Reshaping a minibinder against a phage tail assembly chaperone

The binder covers a largely helical surface of a phage tail assembly chaperone from Rhodobacterales, where nonpolar side chains and a tyrosine are bordered by lysines and a glutamate. It is a 73-residue minibinder that meets this surface mainly with its first helix.

Target sequence: MIKPHAYDTFTLSYGGNTVALRPSLRAATHLEQLHTGFPNLLKKVAEGDTATLREIITSAATDRTAAHNILSAMAGAKLKNVQKAAIKAAYAVIQAILTPNPDIAEKPTEATAPAKPVEWADLFNDLYRIATGWLGWPPETAWAATIPEITEAFEGHTAKLKAIHGG

Starting binder sequence: MFTKEEMNEMIDFFLKVMELRLKIYDIEDDDSLSDKEKKEEIKKMVKGFLSNEEYKKFLKDYPKIRKKLEDML

Predicted structure:
Amino acid sequence: MIKPHAYDTFTLSYGGNTVALRPSLRAATHLEQLHTGFPNLLKKVAEGDTATLREIITSAATDRTAAHNILSAMAGAKLKNVQKAAIKAAYAVIQAILTPNPDIAEKPTEATAPAKPVEWADLFNDLYRIATGWLGWPPETAWAATIPEITEAFEGHTAKLKAIHGG
Amino acid sequence: MFTKEEMNEMIDFFLKVMELRLKIYDIEDDDSLSDKEKKEEIKKMVKGFLSNEEYKKFLKDYPKIRKKLEDML
């Protein structure tokens, strides 16, 4: 079983250029909004839509200049080669964003009526409030953090409070 | 609107499509395989994906994706 990685970064290399991609809370929030939800985003990626692939790279890039250089190299390349490199990177970023929190994974009750859709935007807003409100992080630190970084830090915070106060 | 279960099923399908495309790219880059071997393995994978009962409703609902896969046969 693969251990969760709080500091996962993914490398995209193309045409002699390299950029590290990081699925930050900022990236997750932007991508959720880009096509009005993750299902539409994923449909576009599965179709090989280059505009969507470029947005994923731009949103997750840790270095704006490196991202610009890679995207410029891709603009002059054959479509198949661009899709090949970009889908690999997009898959990694999306998987890291969509990985469920294992501590909140409750077994769903057998469906007796349709459940309301999960609001990813509400989840990301809650994570931001946890990071800035409970953990005391500056806003930019919260936006740059990955989801596991926030949840792991919160687990540590609540465990410390229980040890001090008995619960 | 989609339920949580329906959204998760859609997301899983699109991720499986991306995984299939990545496996095909790995086959195409495998210098230990002849062009004939590459073509046959890709066709086998794509046919298996297209015939999977779990994906049939999604392949019907997303014909652009289905067409792209069929073009690989």
């Amino acid at each position: 079983m693969i251990k969760p990685h709080a500091y996962d970064t993914f490398t995209l290399s193309y045409g002699g250029n390299t950029v590290a991609l990081r699925p930050s809370l900022r990236a997750a929030t932007h991508l959720e909004q880009l096509h009005t939800g993750f299902p539409n985003l994923l449909k576009k990626v599965a179709e090989g839509d280059t505009a969507t692939l470029r947005e994923i790279i731009t949103s997750a890039a840790t270095d704006r200049t490196a991202a610009h250089n890679i995207l410029s190299a891709m603009a002059g390349a054959k479509l198949k080669n661009v899709q090949k490199a970009a889908i690999k990177a997009a898959y990694a970023v999306i998987q890291a964003i969509l990985t469920p929190n294992p501590d909140i994974a409750e077994k769903p009750t057998e469906a007796t009526a349709p459940a309301k859709p999960v609001e990813w935007a509400d989840l990301f807003n809650d994570l931001y409030r946890i990071a800035t409100g409970w953990l005391g992080w500056p806003p930019e630190t919260a936006w740059a953090a990955t989801i596991p970084e926030i949840t792991e830090a919160f687990e540590g915070h609540t465990a410390k409070l229980k040890a001090i106060h008995g619960g | 609107m989609f339920t949580k279960e329906e959204m998760n099923e859609m997301i899983d399908f699109f991720l499986k499509v991306m995984e299939l495309r990545l496996k095909i790219y790995d086959i195409e880059d495998d210098d230990s395989l002849s062009d004939k071997e590459k073509k046959e393995e890709i066709k086998k994978m794509v046919k298996g994906f297209l015939s999977n009962e779990e994906y049939k409703k999604f392949l019907k609902d997303y014909p652009k994706i289905r067409k792209k896969l069929e073009d690989m046969l």

All structures and effects described here come from computer predictions evaluated at the interface, and none is measured. Each round alters the working design, meaning the best binder so far. Swaps are always in the binder, and lie in its first helix unless noted.

Round 1. Ile11 rests against the target's Pro39 and Leu42. What does threonine in place of Ile11 do?

Prediction: Predicted affinity rises, and the swap is kept. Thr11 retains only Leu42, while the binder's Leu15 and Met18 reach target Leu98 and Ile94, respectively. A smaller side chain may let its neighbours settle closer.

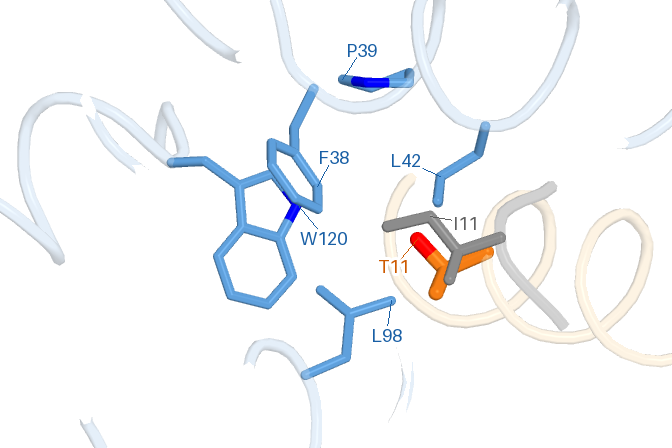
Threonine in place of Ile11, with the old side chain gray, the new one orange, and target residues including Pro39 and Leu42 blue. Only one of the repeated predictions is pictured each time, with dashes for its possible hydrogen bonds; the text counts only contacts that most of the models share.

Round 2. Leu22 touches target Ile87, Lys88 and Tyr91, and Tyr25 lies against Lys84. How does the design fare with methionine in place of Leu22 and glutamine in place of Tyr25?

Prediction: It is a far poorer predicted binder, and both swaps are dropped. The model cannot place it reliably on the target, so no contacts explain the loss or separate the swaps.

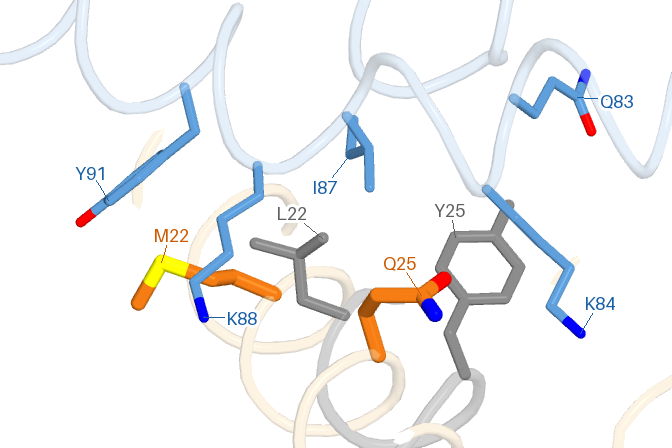
Methionine in place of Leu22 and glutamine in place of Tyr25, with target Lys84, Ile87, Lys88 and Tyr91.

Round 3. Lys16 has no lasting partner, whereas Met18 touches target Leu42, Val45, Ala46, Tyr91 and Ile94. What follows from asparagine in place of Lys16 and valine in place of Met18?

Prediction: The pair gives a better predicted binder and joins the working design. Asn16 also lacks a partner, and Val18 keeps Val45, Ala46 and Tyr91. Elsewhere, binder Asp12 gains a salt bridge to target Lys116. A compact nonpolar residue seems sufficient at position 18, though neither swap can be credited alone.

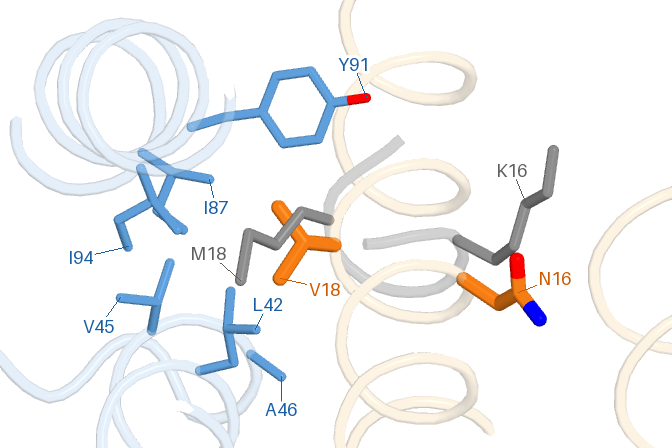
Valine in place of Met18 and asparagine in place of Lys16, with target Val45, Ala46 and Tyr91.

Round 4. Asp12 now pairs with target Lys116. What happens with phenylalanine in place of Asp12?

Prediction: Predicted affinity falls, so aspartate stays. The ring meets target Leu98 and the stretch from Ala111 to Pro114, but the salt bridge goes, and binder Lys64 and Lys68 leave target Glu47. The new packing apparently does not repay those losses.

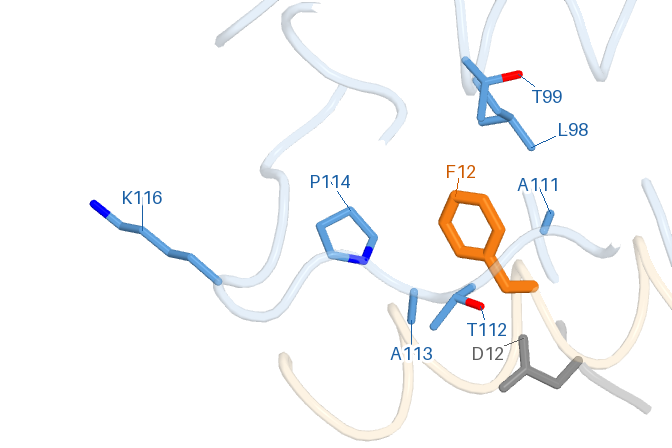
Phenylalanine in place of Asp12, with target Leu98, Ala111 to Pro114, and Lys116.

Round 5. Met10 leans on target Pro39. What is the effect of glycine in place of Met10?

Prediction: This is a poorer predicted binder, and it is set aside. Gly10 makes no lasting contact, and binder Asp12 loses its salt bridge. Glycine offers no side chain for packing and may also loosen the helix.

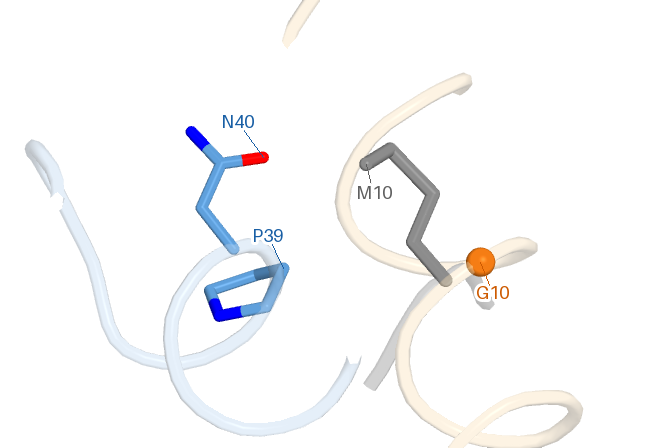
Glycine in place of Met10, with target Pro39 and Asn40.

Round 6. Asp29 forms a salt bridge with target Lys84. How does threonine in place of Asp29 compare?

Prediction: Predicted affinity falls sharply, and Asp29 remains. Thr29 still reaches Lys84, but through a hydrogen bond. A neutral hydroxyl is probably a weak substitute for a negative charge beside this lysine-rich helix.

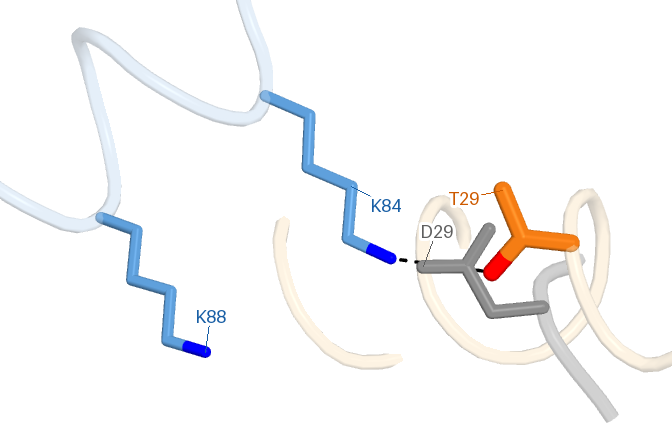
Threonine in place of Asp29, with target Lys84 and Lys88.

Round 7. Leu15 touches target Leu42 and Tyr91, while Glu19 lies against Tyr91 and hydrogen-bonds to it. What comes of phenylalanine in place of Leu15 and aspartate in place of Glu19?

Prediction: The result is a much poorer predicted binder, and neither swap is kept. The binder shifts, with Phe15 against target Tyr91 and Gln95 and Asp19 lacking a regular partner. The bulkier ring, the shorter acid or both could be responsible.

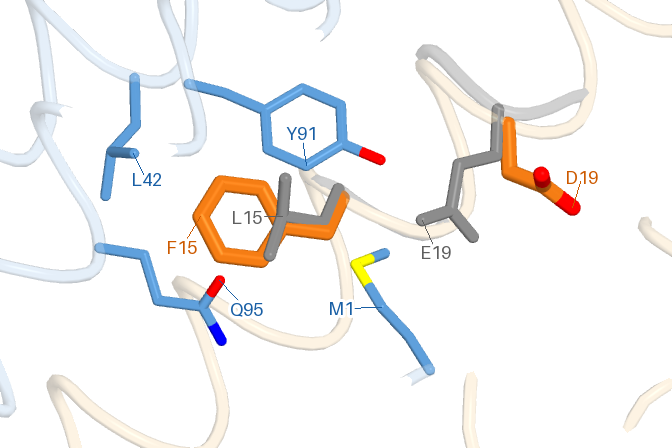
Phenylalanine in place of Leu15 and aspartate in place of Glu19 near target Leu42, Tyr91 and Gln95, with the old binder laid onto the new pose.

Round 8. Lys4 touches Val118 in a target loop, and Glu5 has no consistent contact. What changes with isoleucine in place of Lys4 and lysine in place of Glu5?

Prediction: Predicted affinity rises, and both swaps carry forward. Ile4 meets target Val118 and Trp120, while Lys5 stays free. The binder shifts, bringing its Met1 against target Pro117 and its Phe2 against Pro39, with a hydrogen bond between the backbones of Phe2 and Val118. Nonpolar packing may secure this loop and offset the Asp12 salt bridge, which is lost, but the swaps are not tested separately.

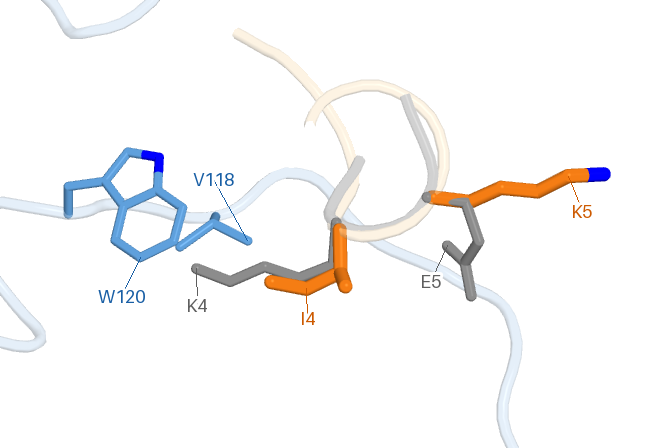
Isoleucine in place of Lys4 and lysine in place of Glu5 near target Val118 and Trp120, with the old binder laid onto the new pose.

Round 9. Phe14 sits among target Leu42, Lys43, Ala46 and Tyr91. What does tyrosine in place of Phe14 do?

Prediction: It makes a poorer predicted binder, so Phe14 stays. Tyr14 touches the same residues, leaving the loss unexplained by contacts. Its hydroxyl may be costly in these largely nonpolar surroundings.

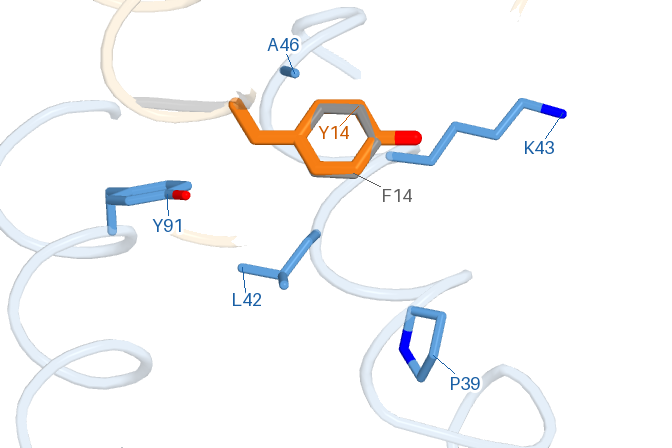
Tyrosine in place of Phe14, with target Leu42, Lys43, Ala46 and Tyr91.

Round 10. Met10 covers target Pro39 and Leu42, and Leu15 meets Tyr91 through packing and a backbone hydrogen bond. What about valine in place of Met10 and glutamine in place of Leu15?

Prediction: Predicted affinity is about level, and the working design stands. Val10 only grazes Tyr91. Gln15 keeps both links to Tyr91, touches the target's Met1 and hydrogen-bonds to its Gln95. Both swaps may be tolerated, or a gain may cancel a loss.

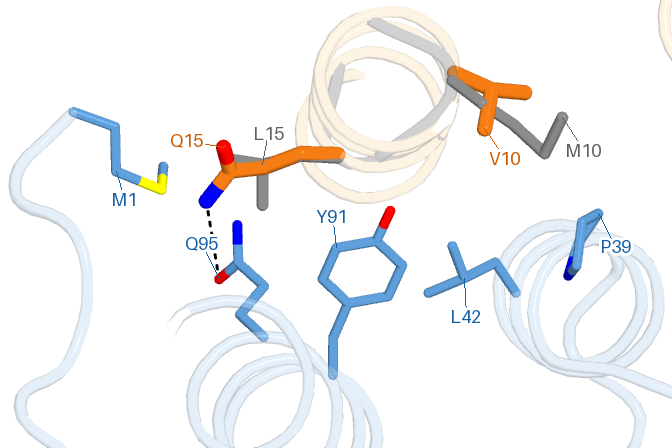
Glutamine in place of Leu15 and valine in place of Met10, with target Pro39, Tyr91 and Gln95.

Round 11. Arg21 hydrogen-bonds to the backbone of target Ala46 and Glu47, beside the patch that Phe14 covers. How do tyrosine in place of Phe14 and leucine in place of Arg21 fare together?

Prediction: Predicted affinity falls steeply, and the pair is discarded. Leu21 merely rests on Ala46, Tyr14 keeps only Leu42 and Lys43, and the binder shifts, its first residues releasing the target loop. Tyrosine alone costs less, which suggests that losing arginine's hydrogen bonds adds to the damage.

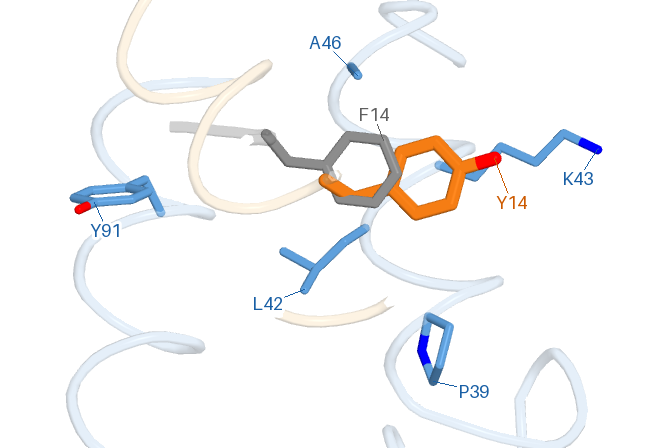
Tyrosine in place of Phe14, with target Pro39, Leu42, Lys43, Ala46 and Tyr91.

Round 12. Val17 lies against target Ala46. What results from threonine in place of Val17?

Prediction: The variant is a far poorer predicted binder, and valine is retained. Thr17 still touches Ala46, so the contacts do not account for the drop. As the two side chains are similar in shape, a hydroxyl facing alanine's methyl group is a plausible cause.

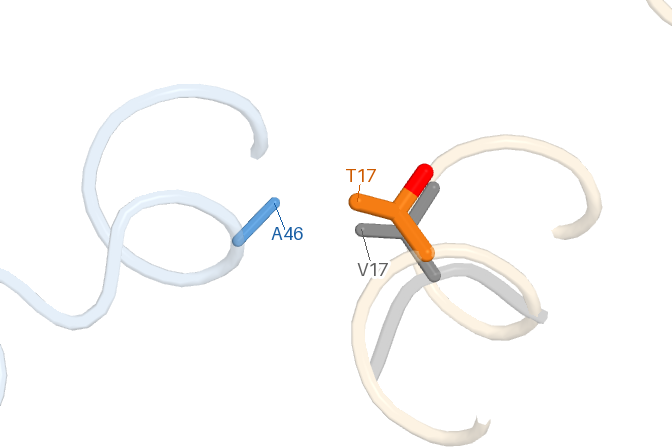
Threonine in place of Val17, with target Ala46.

Round 13. Tyr25 now lies along target Lys80 and Lys84 and hydrogen-bonds to Gln83. How does phenylalanine in place of Tyr25 compare?

Prediction: Predicted affinity falls, so tyrosine stays. Phe25 touches target Gln83, Lys84 and Ile87 without the hydrogen bond, and the binder shifts, losing the contacts of its Met1 and Phe2. Here the hydroxyl has a partner and probably helps position the helix.

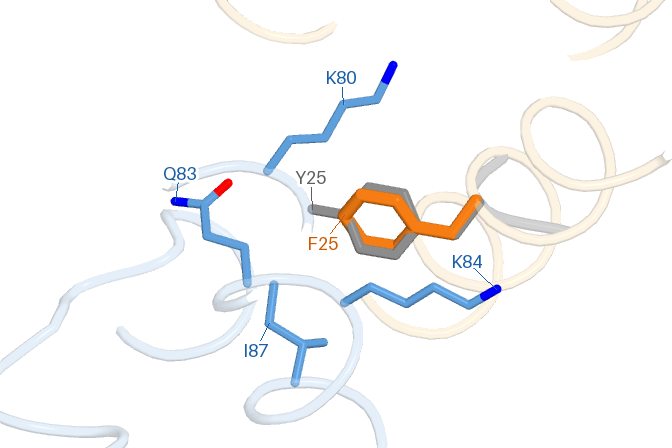
Phenylalanine in place of Tyr25 near target Lys80, Gln83, Lys84 and Ile87, with the old binder laid onto the new pose.

Round 14. Glu19 now only brushes target Lys88, while Arg21 holds the backbone of Ala46 and Glu47. What happens with aspartate in place of Glu19 and lysine in place of Arg21?

Prediction: Although both charges are preserved, this is a much poorer predicted binder and is dropped. Asp19 still brushes Lys88, but Lys21 loses the hydrogen bonds and makes only faint contacts. Loss of arginine's branched hydrogen-bonding tip is the likelier cause, though aspartate may contribute.

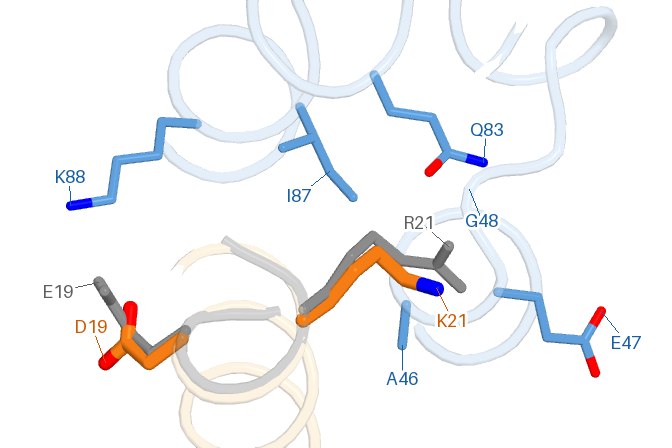
Lysine in place of Arg21 and aspartate in place of Glu19, with target Ala46, Glu47 and Lys88.

Round 15. Tyr62, in a binder loop, rests on target Lys43, and Lys64, in the fourth helix, just reaches Glu47. What follows from histidine in place of Tyr62 and glutamate in place of Lys64?

Prediction: Predicted affinity hardly changes, and neither swap is adopted. His62 only skims Lys43. Glu64 forms a salt bridge with that lysine but also sits near the negative Glu47, so repulsion and reduced packing may cancel the attraction.

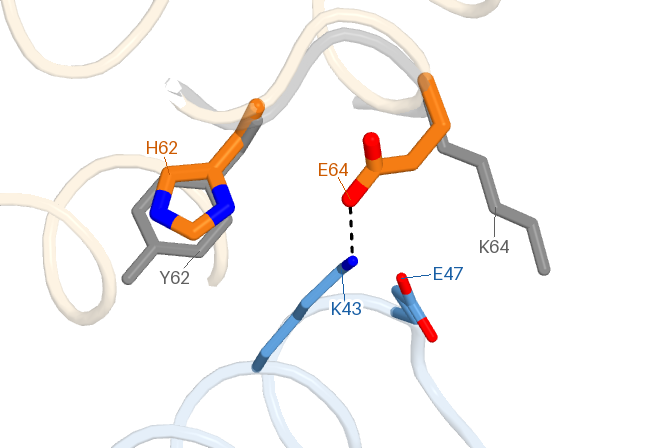
Glutamate in place of Lys64 and histidine in place of Tyr62, with target Lys43 and Glu47.

Round 16. Phe14 still contacts target Leu42, Lys43, Ala46 and Tyr91. What is the effect of histidine in place of Phe14?

Prediction: Predicted affinity falls a long way, and the swap is rejected. His14 keeps only Leu42 and Ala46, and binder Val18 also loses Tyr91. A polar ring seems ill suited to this patch.

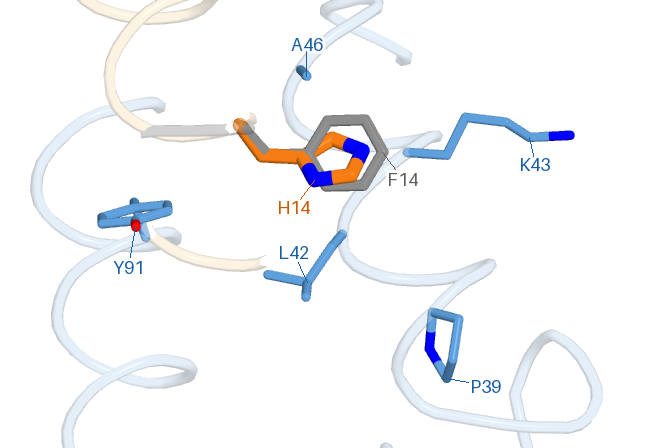
Histidine in place of Phe14, with target Leu42, Lys43, Ala46 and Tyr91.

Round 17. Starting from those same Phe14 contacts, what does leucine in place of Phe14 do?

Prediction: It gives a comparable predicted binder, and the working design is unchanged. Leu14 holds target Leu42, Ala46 and Tyr91, though not Lys43. Taken with tyrosine and histidine, this suggests that nonpolar character matters more here than an aromatic ring.

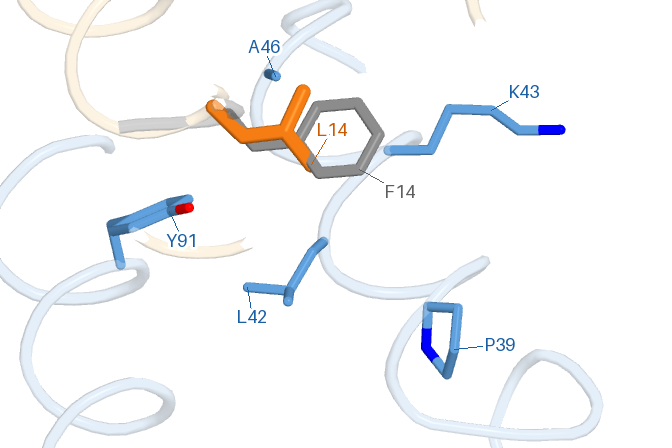
Leucine in place of Phe14, with target Leu42, Lys43, Ala46 and Tyr91.

The best design overall comes from round 8 and is a far better predicted binder than the start. It carries isoleucine in place of Lys4, lysine in place of Glu5, threonine in place of Ile11, asparagine in place of Lys16 and valine in place of Met18.

Final binder sequence: MFTIKEMNEMTDFFLNVVELRLKIYDIEDDDSLSDKEKKEEIKKMVKGFLSNEEYKKFLKDYPKIRKKLEDML

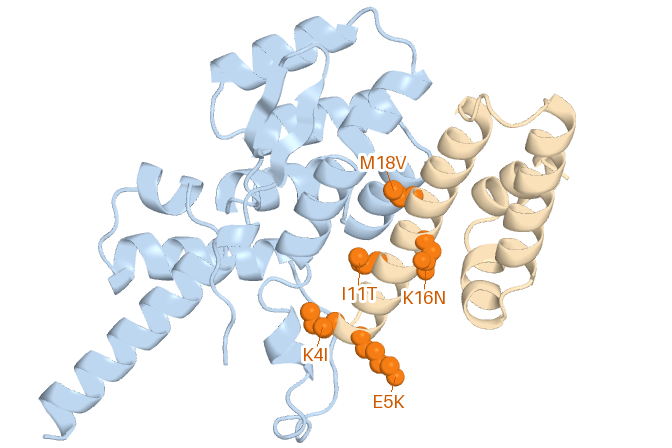
The whole final complex, with the target pale blue, the binder pale orange and side chains that differ from the start as orange spheres.

Against this target, the predictions favor a helix with a nonpolar centre facing target Leu42, Ala46 and Tyr91. That means phenylalanine or leucine at binder position 14, valine at 17, and threonine over isoleucine at 11. Binder Met10, Val18 and Leu22 extend the packing from target Pro39 to Ile87, and Ile4 meets target Val118 and Trp120, although the evidence for Val18 and Ile4 comes from paired swaps.

Farther along the helix, they favor specific polar partners: binder Arg21 for the backbone of target Ala46 and Glu47, Tyr25 for target Gln83, and the acidic Glu28 and Asp29 for target Lys80 and Lys84. They weigh against polar groups at binder positions 14 and 17, glycine at 10, phenylalanine at 12 or 25, and loss of the charge at 29. Replacing Arg21 or shortening Glu19 also looks risky, though each is seen only alongside another swap.